A glutamate on one of the target's helices stands out at this site, an acidic side chain amid a largely nonpolar stretch of alanines, valines and leucines. The target is an acyl carrier protein from an unclassified Nocardia, possibly just one domain of it, and the binder is a nanobody. Every structure here, and every gain, loss or tie, comes from computation rather than measurement.

Target: MTTSFDIDTLREILLECAGELEGIEQIDNIADTEFDDLGYDSIALLETAARVEQRFGIKISDDAFDELTTPRAFVEYVVAELVPAEELLSGTVSA

Starting nanobody: QVQLVESGGGLVQPGRSLRLSCAASGYTLRLALNAWYRQAPGKQRELVASIRPSGRTEYADSVKGRFTISRDNGKNTVYLQMNSLKPEDTAVYYCNVILDNYWGQGTQVTVSS

Structure prediction before any mutation:
């Protein structure tokens, strides 16, 4: 079974943890906008990270968490931890 | 501007060791899925080893037990320690950031009597 994680998945979890934020729909490039600039505080992000860890069976160290400042960076970290070994060894992940 | 620069290749006798390095600039390797690939003449490029942000690793069966991938986050560098080299290991070795499709220029490893 393939588990996928993308920016829409993160958006759903952020909505669960922080609710809807005003003005976020007017931001053209949410993926590359820092979470602070999107209006998320550190408590909401910590809760989001914890829920991601629980749902997907991964670990996000405190040091890594401090560096995951944009949705793209967060998604890329999670995807990098979730890529099945079978896909890596078969070469199906690379472009 | 992202650059990955491989080094450490060369001509060695079977049974010897080499250590490849991949130094990155413009990109933080600690948060990425890093890999070494190799390509022998007339063959498809194949994964040799990978290392995840957590430090978890994967190896091709052909190199398991002989090669070790590692990362020095302070130097922003990924390594491939290649022990007990065989003629079958002869290839150009490439460093890669898998999900972002960043590639180095490659370094030649030749294992021959």
């Amino acid at each position: 079974m393939t588990t996928s994680f993308d920016i829409d998945t993160l958006r759903e979890i952020l909505l669960e943890c922080a609710g809807e934020l005003e003005g976020i729909e007017q931001i053209d490039n949410i993926a590359d906008t820092e979470f602070d600039d999107l209006g998320y505080d550190s408590i909401a992000l910590l809760e989001t990270a914890a829920r991601v860890e629980q749902r997907f069976g991964i670990k996000i160290s405190d040091d890594a968490f401090d560096e995951l400042t944009t949705p793209r960076a967060f998604v890329e970290y999670v995807v990098a931890e979730l890529v099945p070994a079978e896909e890596l060894l078969s070469g199906t992940v690379s472009a | 501007q992202v650059q990955l620069v491989e080094s450490g290749g060369g001509l060695v006798q079977p049974g010897r060791s080499l250590r490849l390095s991949c130094a990155a600039s413009g990109y933080t390797l600690r948060l990425a899925l890093n890999a070494w690939y190799r390509q022998a003449p007339g063959k498809q490029r194949e994964l040799v080893a990978s290392i995840r942000p957590s430090g978890r690793t994967e190896y091709a069966d052909s190199v398991k037990g002989r090669f070790t991938i590692s990362r020095d986050n302070g130097k922003n560098t990924v390594y491939l320690q290649m022990n007990s080299l065989k003629p079958e290991d002869t290839a150009v070795y490439y460093c890669n950031v898998i999900l972002d499709n960043y590639w180095g220029q490659g370094t030649q490893v030749t294992v021959s009597s």

Numbering runs sequentially along each chain, without an antibody scheme. The glutamate is target Glu81, and the binder's CDR2 loop gathers around it. Each round mutates the working design, the best binder so far, and is judged against it.

## Round 1: Glu58→Pro

Q: Is Glu58→Pro, in CDR2, a neutral change for predicted binding?

A: No, it is detrimental. Glutamate and proline both rest against target Ala85, so the contacts do not explain the loss. Proline may strain the binder's backbone here. Glu58 stays.

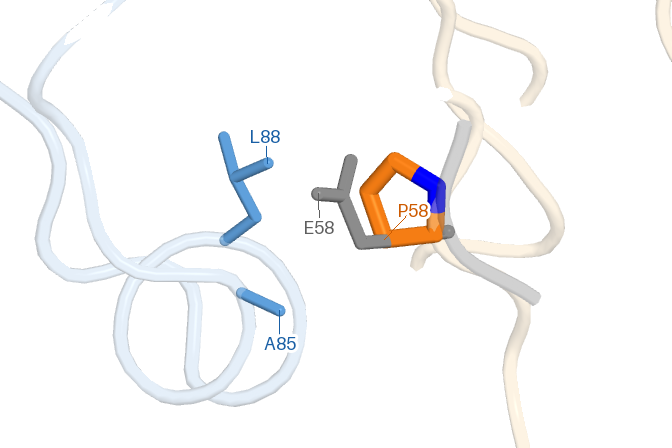
Glu58→Pro near target Ala85 and Leu88, with the old side chain gray, the new one orange and target residues blue. The close-ups each come from a single predicted structure, whose polar contacts are dashed; the discussion ignores those that don't recur across predictions.

## Round 2: Ser54→Tyr

Q: Is Ser54→Tyr, in CDR2, predicted to let the binder engage the target more strongly?

A: Yes, more strongly. Serine hydrogen-bonds to target Glu81 through both backbone and side chain. Tyrosine keeps the backbone bond and reaches out to pack against target Lys59, Ile60 and Ser61. The added surface seems to outweigh losing both serine's side-chain bond and the salt bridge from binder Arg56 to Glu81. Tyr54 joins the working design.

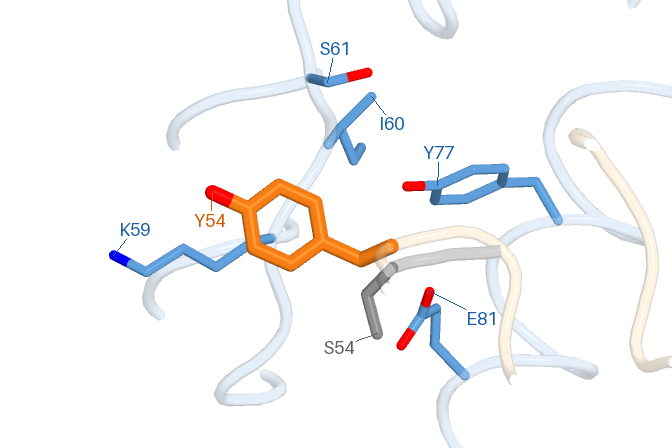
Ser54→Tyr with target Lys59, Ile60, Ser61 and Glu81.

## Round 3: Arg30→Gly

Q: Is Arg30→Gly, in CDR1, predicted to harm or help the complex?

A: It helps. Arginine forms a salt bridge with target Glu67, hydrogen-bonds to the backbone of target Asp63 and lies against both, whereas glycine makes no lasting contact. The contacts alone would suggest a loss. Perhaps exposed polar pairings gain little over contact with water, or glycine lets the loop settle more comfortably. Gly30 is carried forward alongside Tyr54.

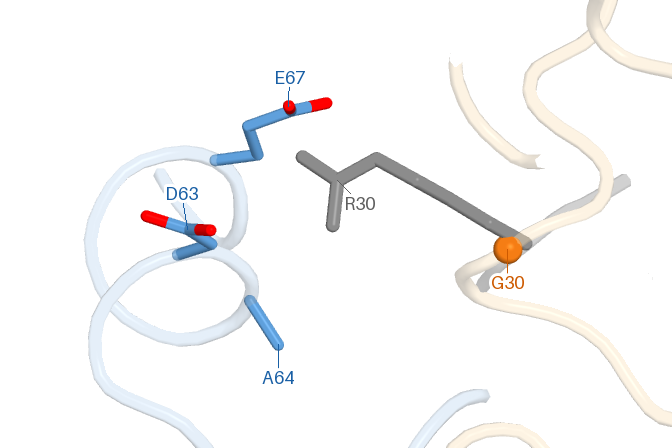
Arg30→Gly with target Asp63, Ala64 and Glu67.

## Round 4: Leu99→Val

Q: Does Leu99→Val, in CDR3, leave predicted binding unchanged?

A: No, it is detrimental. Leucine covers target Val79, Ala80 and Val83, while valine touches only Ala80. Both are hydrophobic, so the likely problem is reach: the shorter side chain cannot span this patch. Leu99 stays.

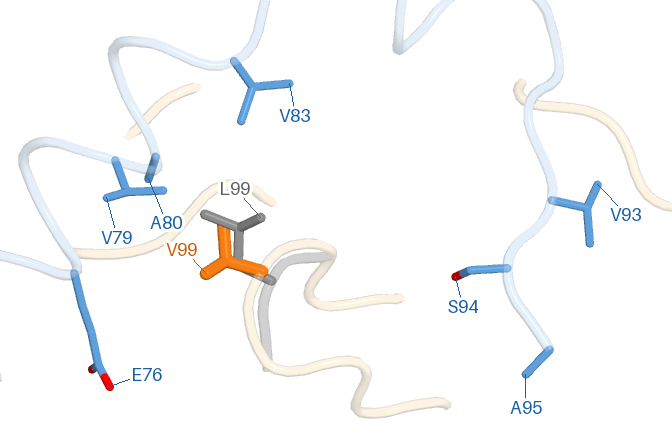
Leu99→Val with target Val79, Ala80 and Val83.

## Round 5: Pro53→Phe

Q: Will Pro53→Phe, in CDR2, give the binder a firmer hold in the model?

A: No, a far weaker one. Proline nestles against target Tyr77, Ala80 and Glu81, but the phenylalanine variant cannot be placed on the target with confidence. A large aromatic group probably overfills the space, and the loop also loses proline's rigidity. Pro53 stays.

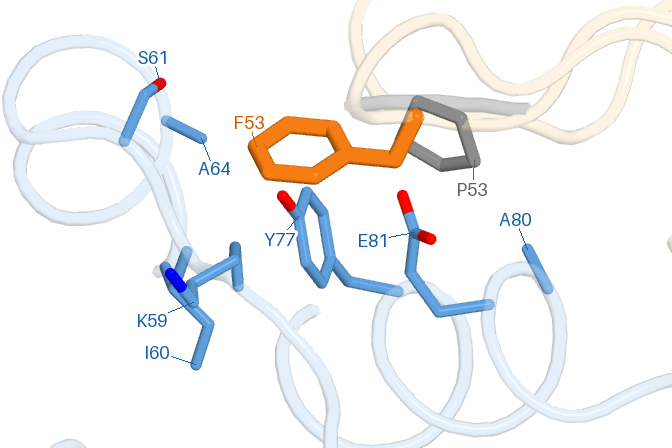
Pro53→Phe laid onto the earlier design's pose, with target Tyr77, Ala80 and Glu81.

## Round 6: Ser50→Tyr

Q: Is Ser50→Tyr, in CDR2, harmful or helpful to the modelled complex?

A: Very harmful. Serine only grazes target Leu88, and with tyrosine no reliable binding arrangement emerges. Light contact need not mean spare room: the ring may crowd the target or the binder's own side chains. Ser50 stays.

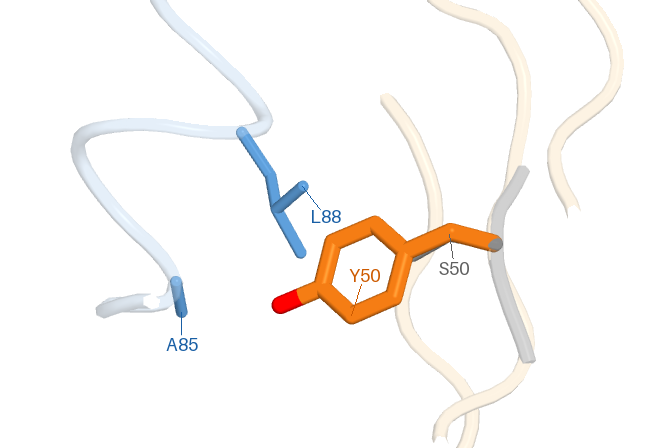
Ser50→Tyr laid onto the earlier design's pose, with target Ala85 and Leu88.

## Round 7: Arg52→Asn

Q: Is Arg52→Asn, in CDR2, neutral as far as computed binding goes?

A: No, it is severely detrimental. Arginine lies against target Glu81 and hydrogen-bonds to the backbone of target Ala80, Glu81 and Val83, where a helix ends. The asparagine variant has no dependable placement. Its amide can donate hydrogen bonds, but is probably too short to reach these carbonyls together. Arg52 stays.

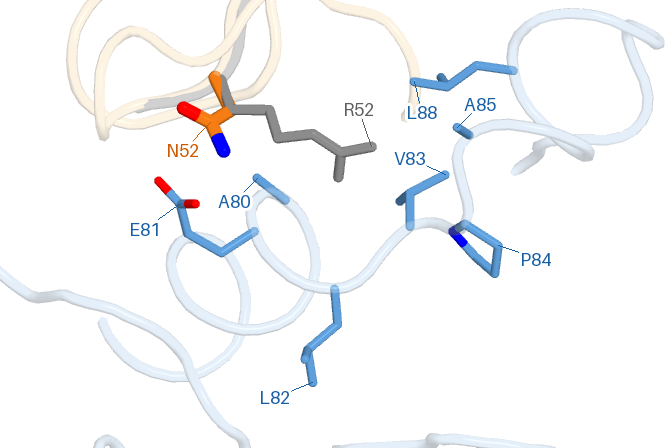
Arg52→Asn laid onto the earlier design's pose, with target Ala80, Glu81 and Val83.

## Round 8: Arg52→Tyr

Q: Is Arg52→Tyr expected to make the binder engage more strongly?

A: No, far less strongly, and the model cannot settle on a complex. Tyrosine has more reach than asparagine, but a hydroxyl on a rigid ring seems a poor substitute for arginine's fan of donors against the target backbone. The mutation is dropped.

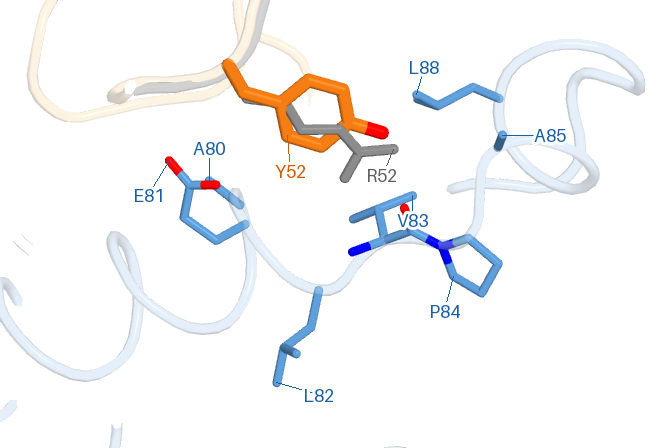
Arg52→Tyr laid onto the earlier design's pose, with target Ala80, Glu81 and Val83.

## Round 9: Leu33→Asp

Q: Does Leu33→Asp, in CDR1, hurt or help the predicted complex?

A: It hurts greatly. Leucine sits against target Ala80, Val83 and Leu88, and the aspartate variant finds no convincing position. Pressing a carboxylate onto this nonpolar patch would likely strip away its water without supplying a partner. Leu33 stays.

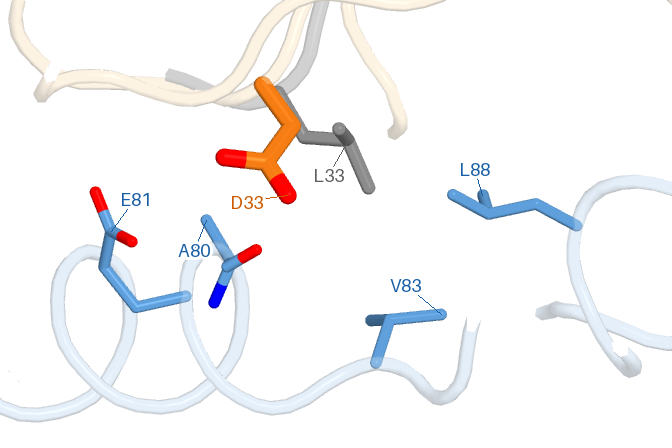
Leu33→Asp laid onto the earlier design's pose, with target Ala80, Val83 and Leu88.

## Round 10: Leu33→Arg

Q: Is Leu33→Arg a neutral change for modelled binding?

A: No, it is strongly detrimental. Leucine's packing again gives way to an uncertain complex. The target is acidic overall, but this patch is greasy, and poor results with both charges suggest that it needs a nonpolar partner. The mutation is dropped.

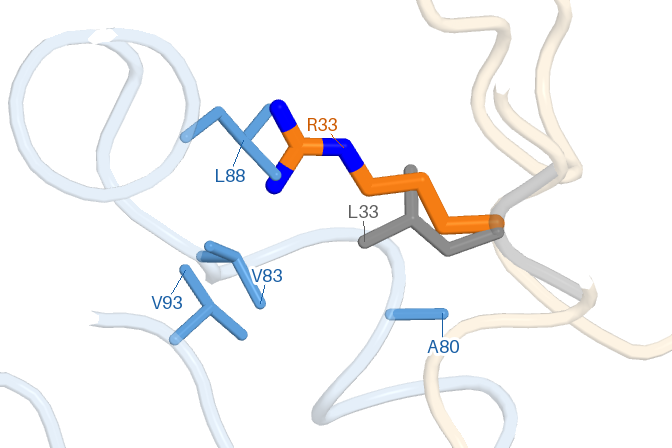
Leu33→Arg laid onto the earlier design's pose, with target Ala80, Val83 and Leu88.

## Round 11: Leu99→Tyr

Q: Will Leu99→Tyr strengthen the binder's predicted engagement?

A: No, it weakens it greatly, leaving no trustworthy bound structure. Leucine's fit over target Val79, Ala80 and Val83 appears to depend on size. Valine falls short, while tyrosine's ring and hydroxyl probably need more room than there is. Leu99 stays.

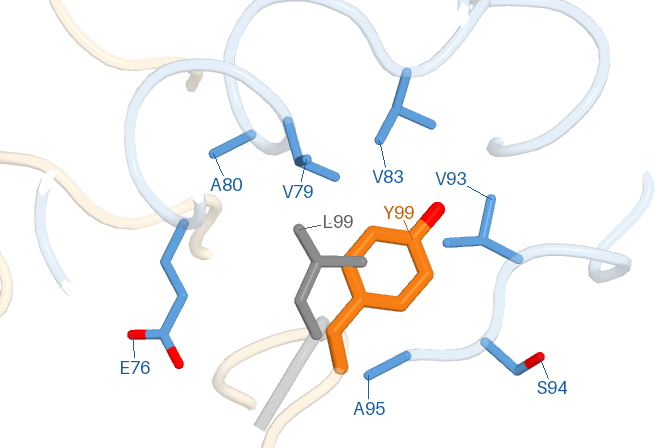
Leu99→Tyr laid onto the earlier design's pose, with target Val79, Ala80 and Val83.

## Round 12: Arg52→Phe

Q: Is Arg52→Phe predicted to be harmful or helpful?

A: Very harmful, and where the variant would sit is unclear. Phenylalanine's side chain cannot replace arginine's hydrogen bonds to the target backbone. Any packing it could offer against target Glu81 is apparently not enough. Arg52 stays.

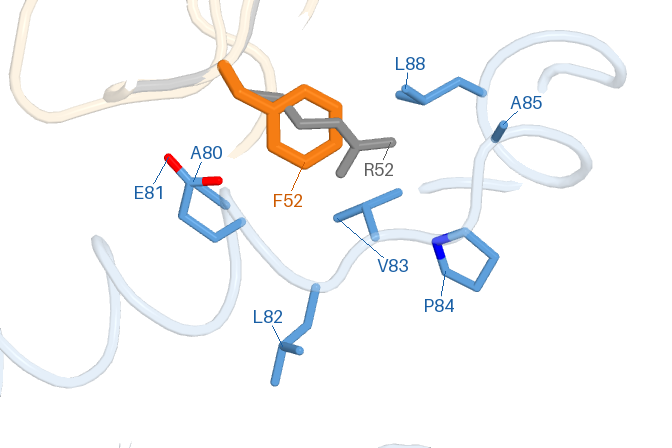
Arg52→Phe laid onto the earlier design's pose, with target Ala80, Glu81 and Val83.

## Round 13: Arg52→Lys

Q: Does Arg52→Lys leave computed binding where it is?

A: No, it is highly detrimental, and the modelled docking becomes unreliable. Lysine keeps the positive charge and much of the length, so these seem insufficient. Together with asparagine, tyrosine and phenylalanine, it points to arginine's broad, flat guanidinium group as what lets one residue bridge the backbone of target Ala80, Glu81 and Val83. Arg52 stays.

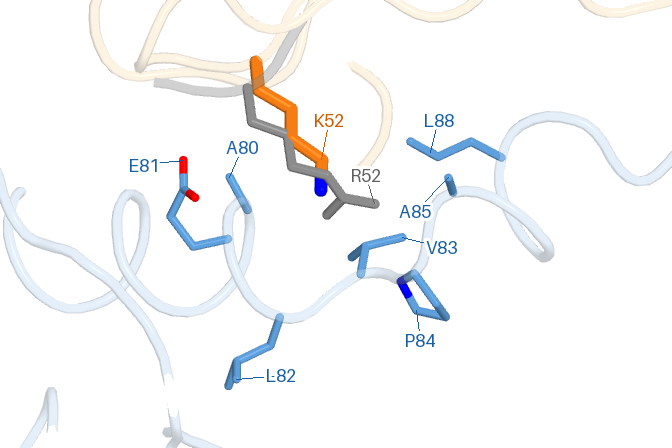
Arg52→Lys with target Ala80, Glu81 and Val83.

## Round 14: Tyr54→Asn

Q: Is Tyr54→Asn predicted to tighten the binder's grip?

A: No, it loosens it. Asparagine keeps the backbone bond to target Glu81, adds a side-chain bond and packs against it, but gives up tyrosine's contact with target Lys59 and Ser61. Binder Arg52 also stops packing against Glu81, and binder Leu99 loses target Val83. As with serine, an extra bond to the glutamate seems worth less than the ring's packing. Tyr54 stays.

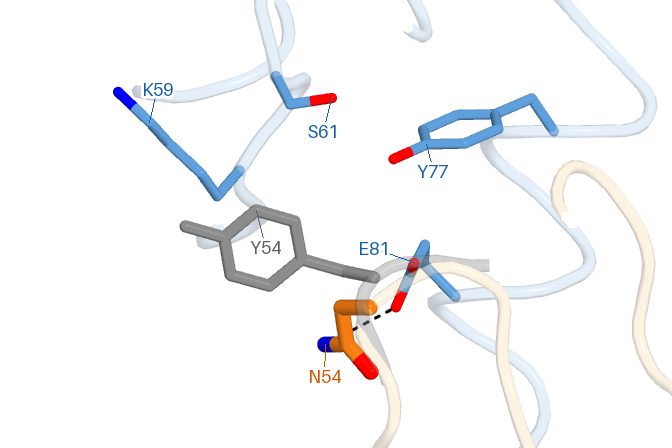
Tyr54→Asn with target Lys59, Ser61 and Glu81.

## Round 15: Pro53→Met

Q: Does Pro53→Met harm or help the computed complex?

A: It harms it greatly, and no credible arrangement replaces proline's fit against target Tyr77, Ala80 and Glu81. Flexible methionine does as poorly as phenylalanine, suggesting that hydrophobicity is not enough. Proline's compactness, its hold on the loop, or both may matter. Pro53 stays.

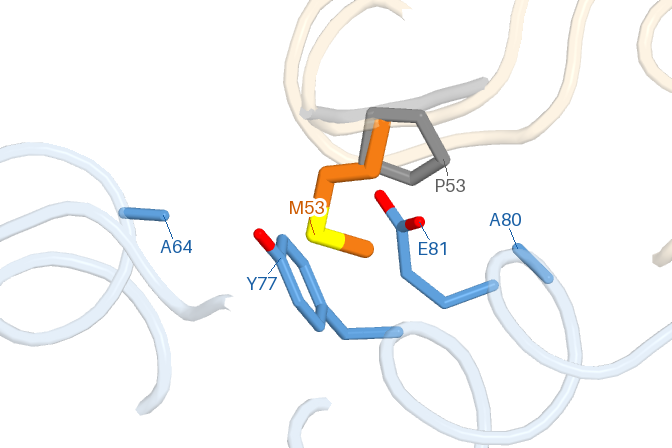
Pro53→Met laid onto the earlier design's pose, with target Tyr77, Ala80 and Glu81.

## Round 16: Leu99→Trp

Q: Is Leu99→Trp neutral for predicted binding?

A: No, it is very detrimental, and the variant's position on the target is left in doubt. Like tyrosine, tryptophan is probably too bulky for the place leucine occupies against target Val79, Ala80 and Val83. The mutation is dropped.

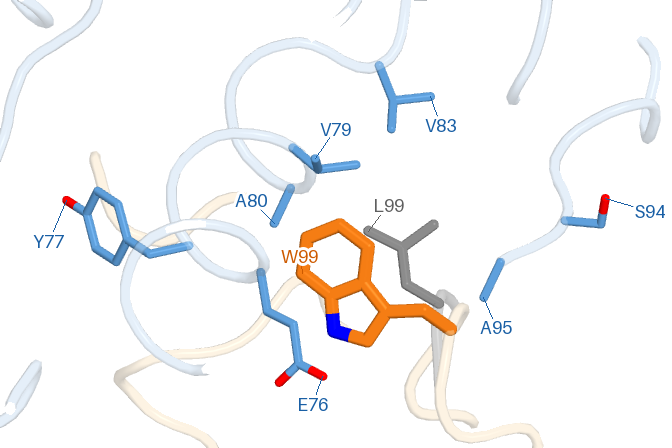
Leu99→Trp laid onto the earlier design's pose, with target Val79, Ala80 and Val83.

## Round 17: Tyr59→Phe

Q: Will Tyr59→Phe, in CDR2, let the binder engage more strongly in the model?

A: No, about as strongly. Either ring only brushes target Leu89, so the hydroxyl seems to matter little to the interface. With nothing gained, Tyr59 stays.

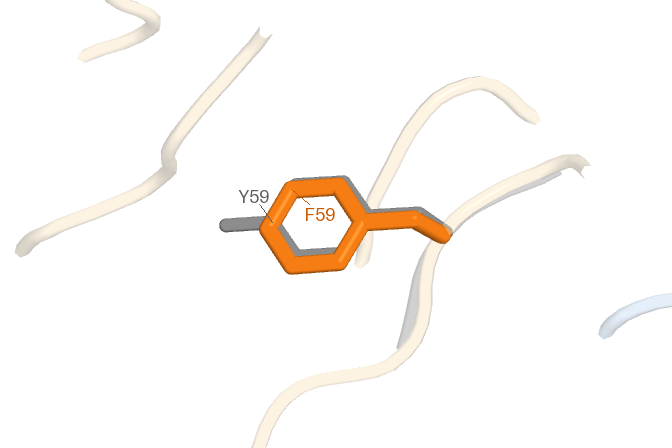
Tyr59→Phe, with no target residue close enough to be drawn.

## What the target wants

The best design overall carries Arg30→Gly/Ser54→Tyr. It is predicted to be far better than the starting nanobody, and its modelled interface is moderately confident.

Final nanobody: QVQLVESGGGLVQPGRSLRLSCAASGYTLGLALNAWYRQAPGKQRELVASIRPYGRTEYADSVKGRFTISRDNGKNTVYLQMNSLKPEDTAVYYCNVILDNYWGQGTQVTVSS

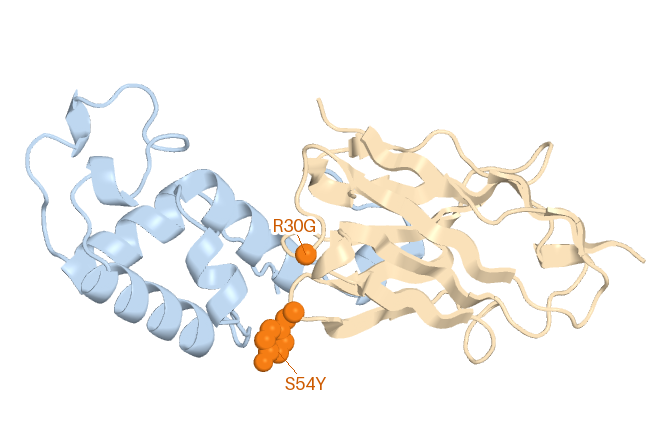
The whole final complex, with the target pale blue, the binder pale orange and the side chains that differ from the start as orange spheres.

The predictions favor a binder anchored by CDR2 around target Glu81. Binder position 52 calls for arginine to bond to the backbone at the helix end, and position 53 for compact proline against target Tyr77 and Ala80. At 54, tyrosine reaching target Lys59 and Ser61 is preferred to a small polar side chain.

Beside this anchor, they favor leucines at binder positions 33 and 99, covering target Val79, Ala80, Val83 and Leu88 between them. Binder Leu31, Leu47 and Ile98 add nonpolar contacts in the model, though none is tested. At binder position 30, glycine is preferred to arginine despite the lost salt bridge.

The changes to avoid in the binder, on these predictions, are charge at 33, a shorter or aromatic side chain at 99, bulk at 50 or 53, proline at 58, and replacement of Arg52, even by lysine.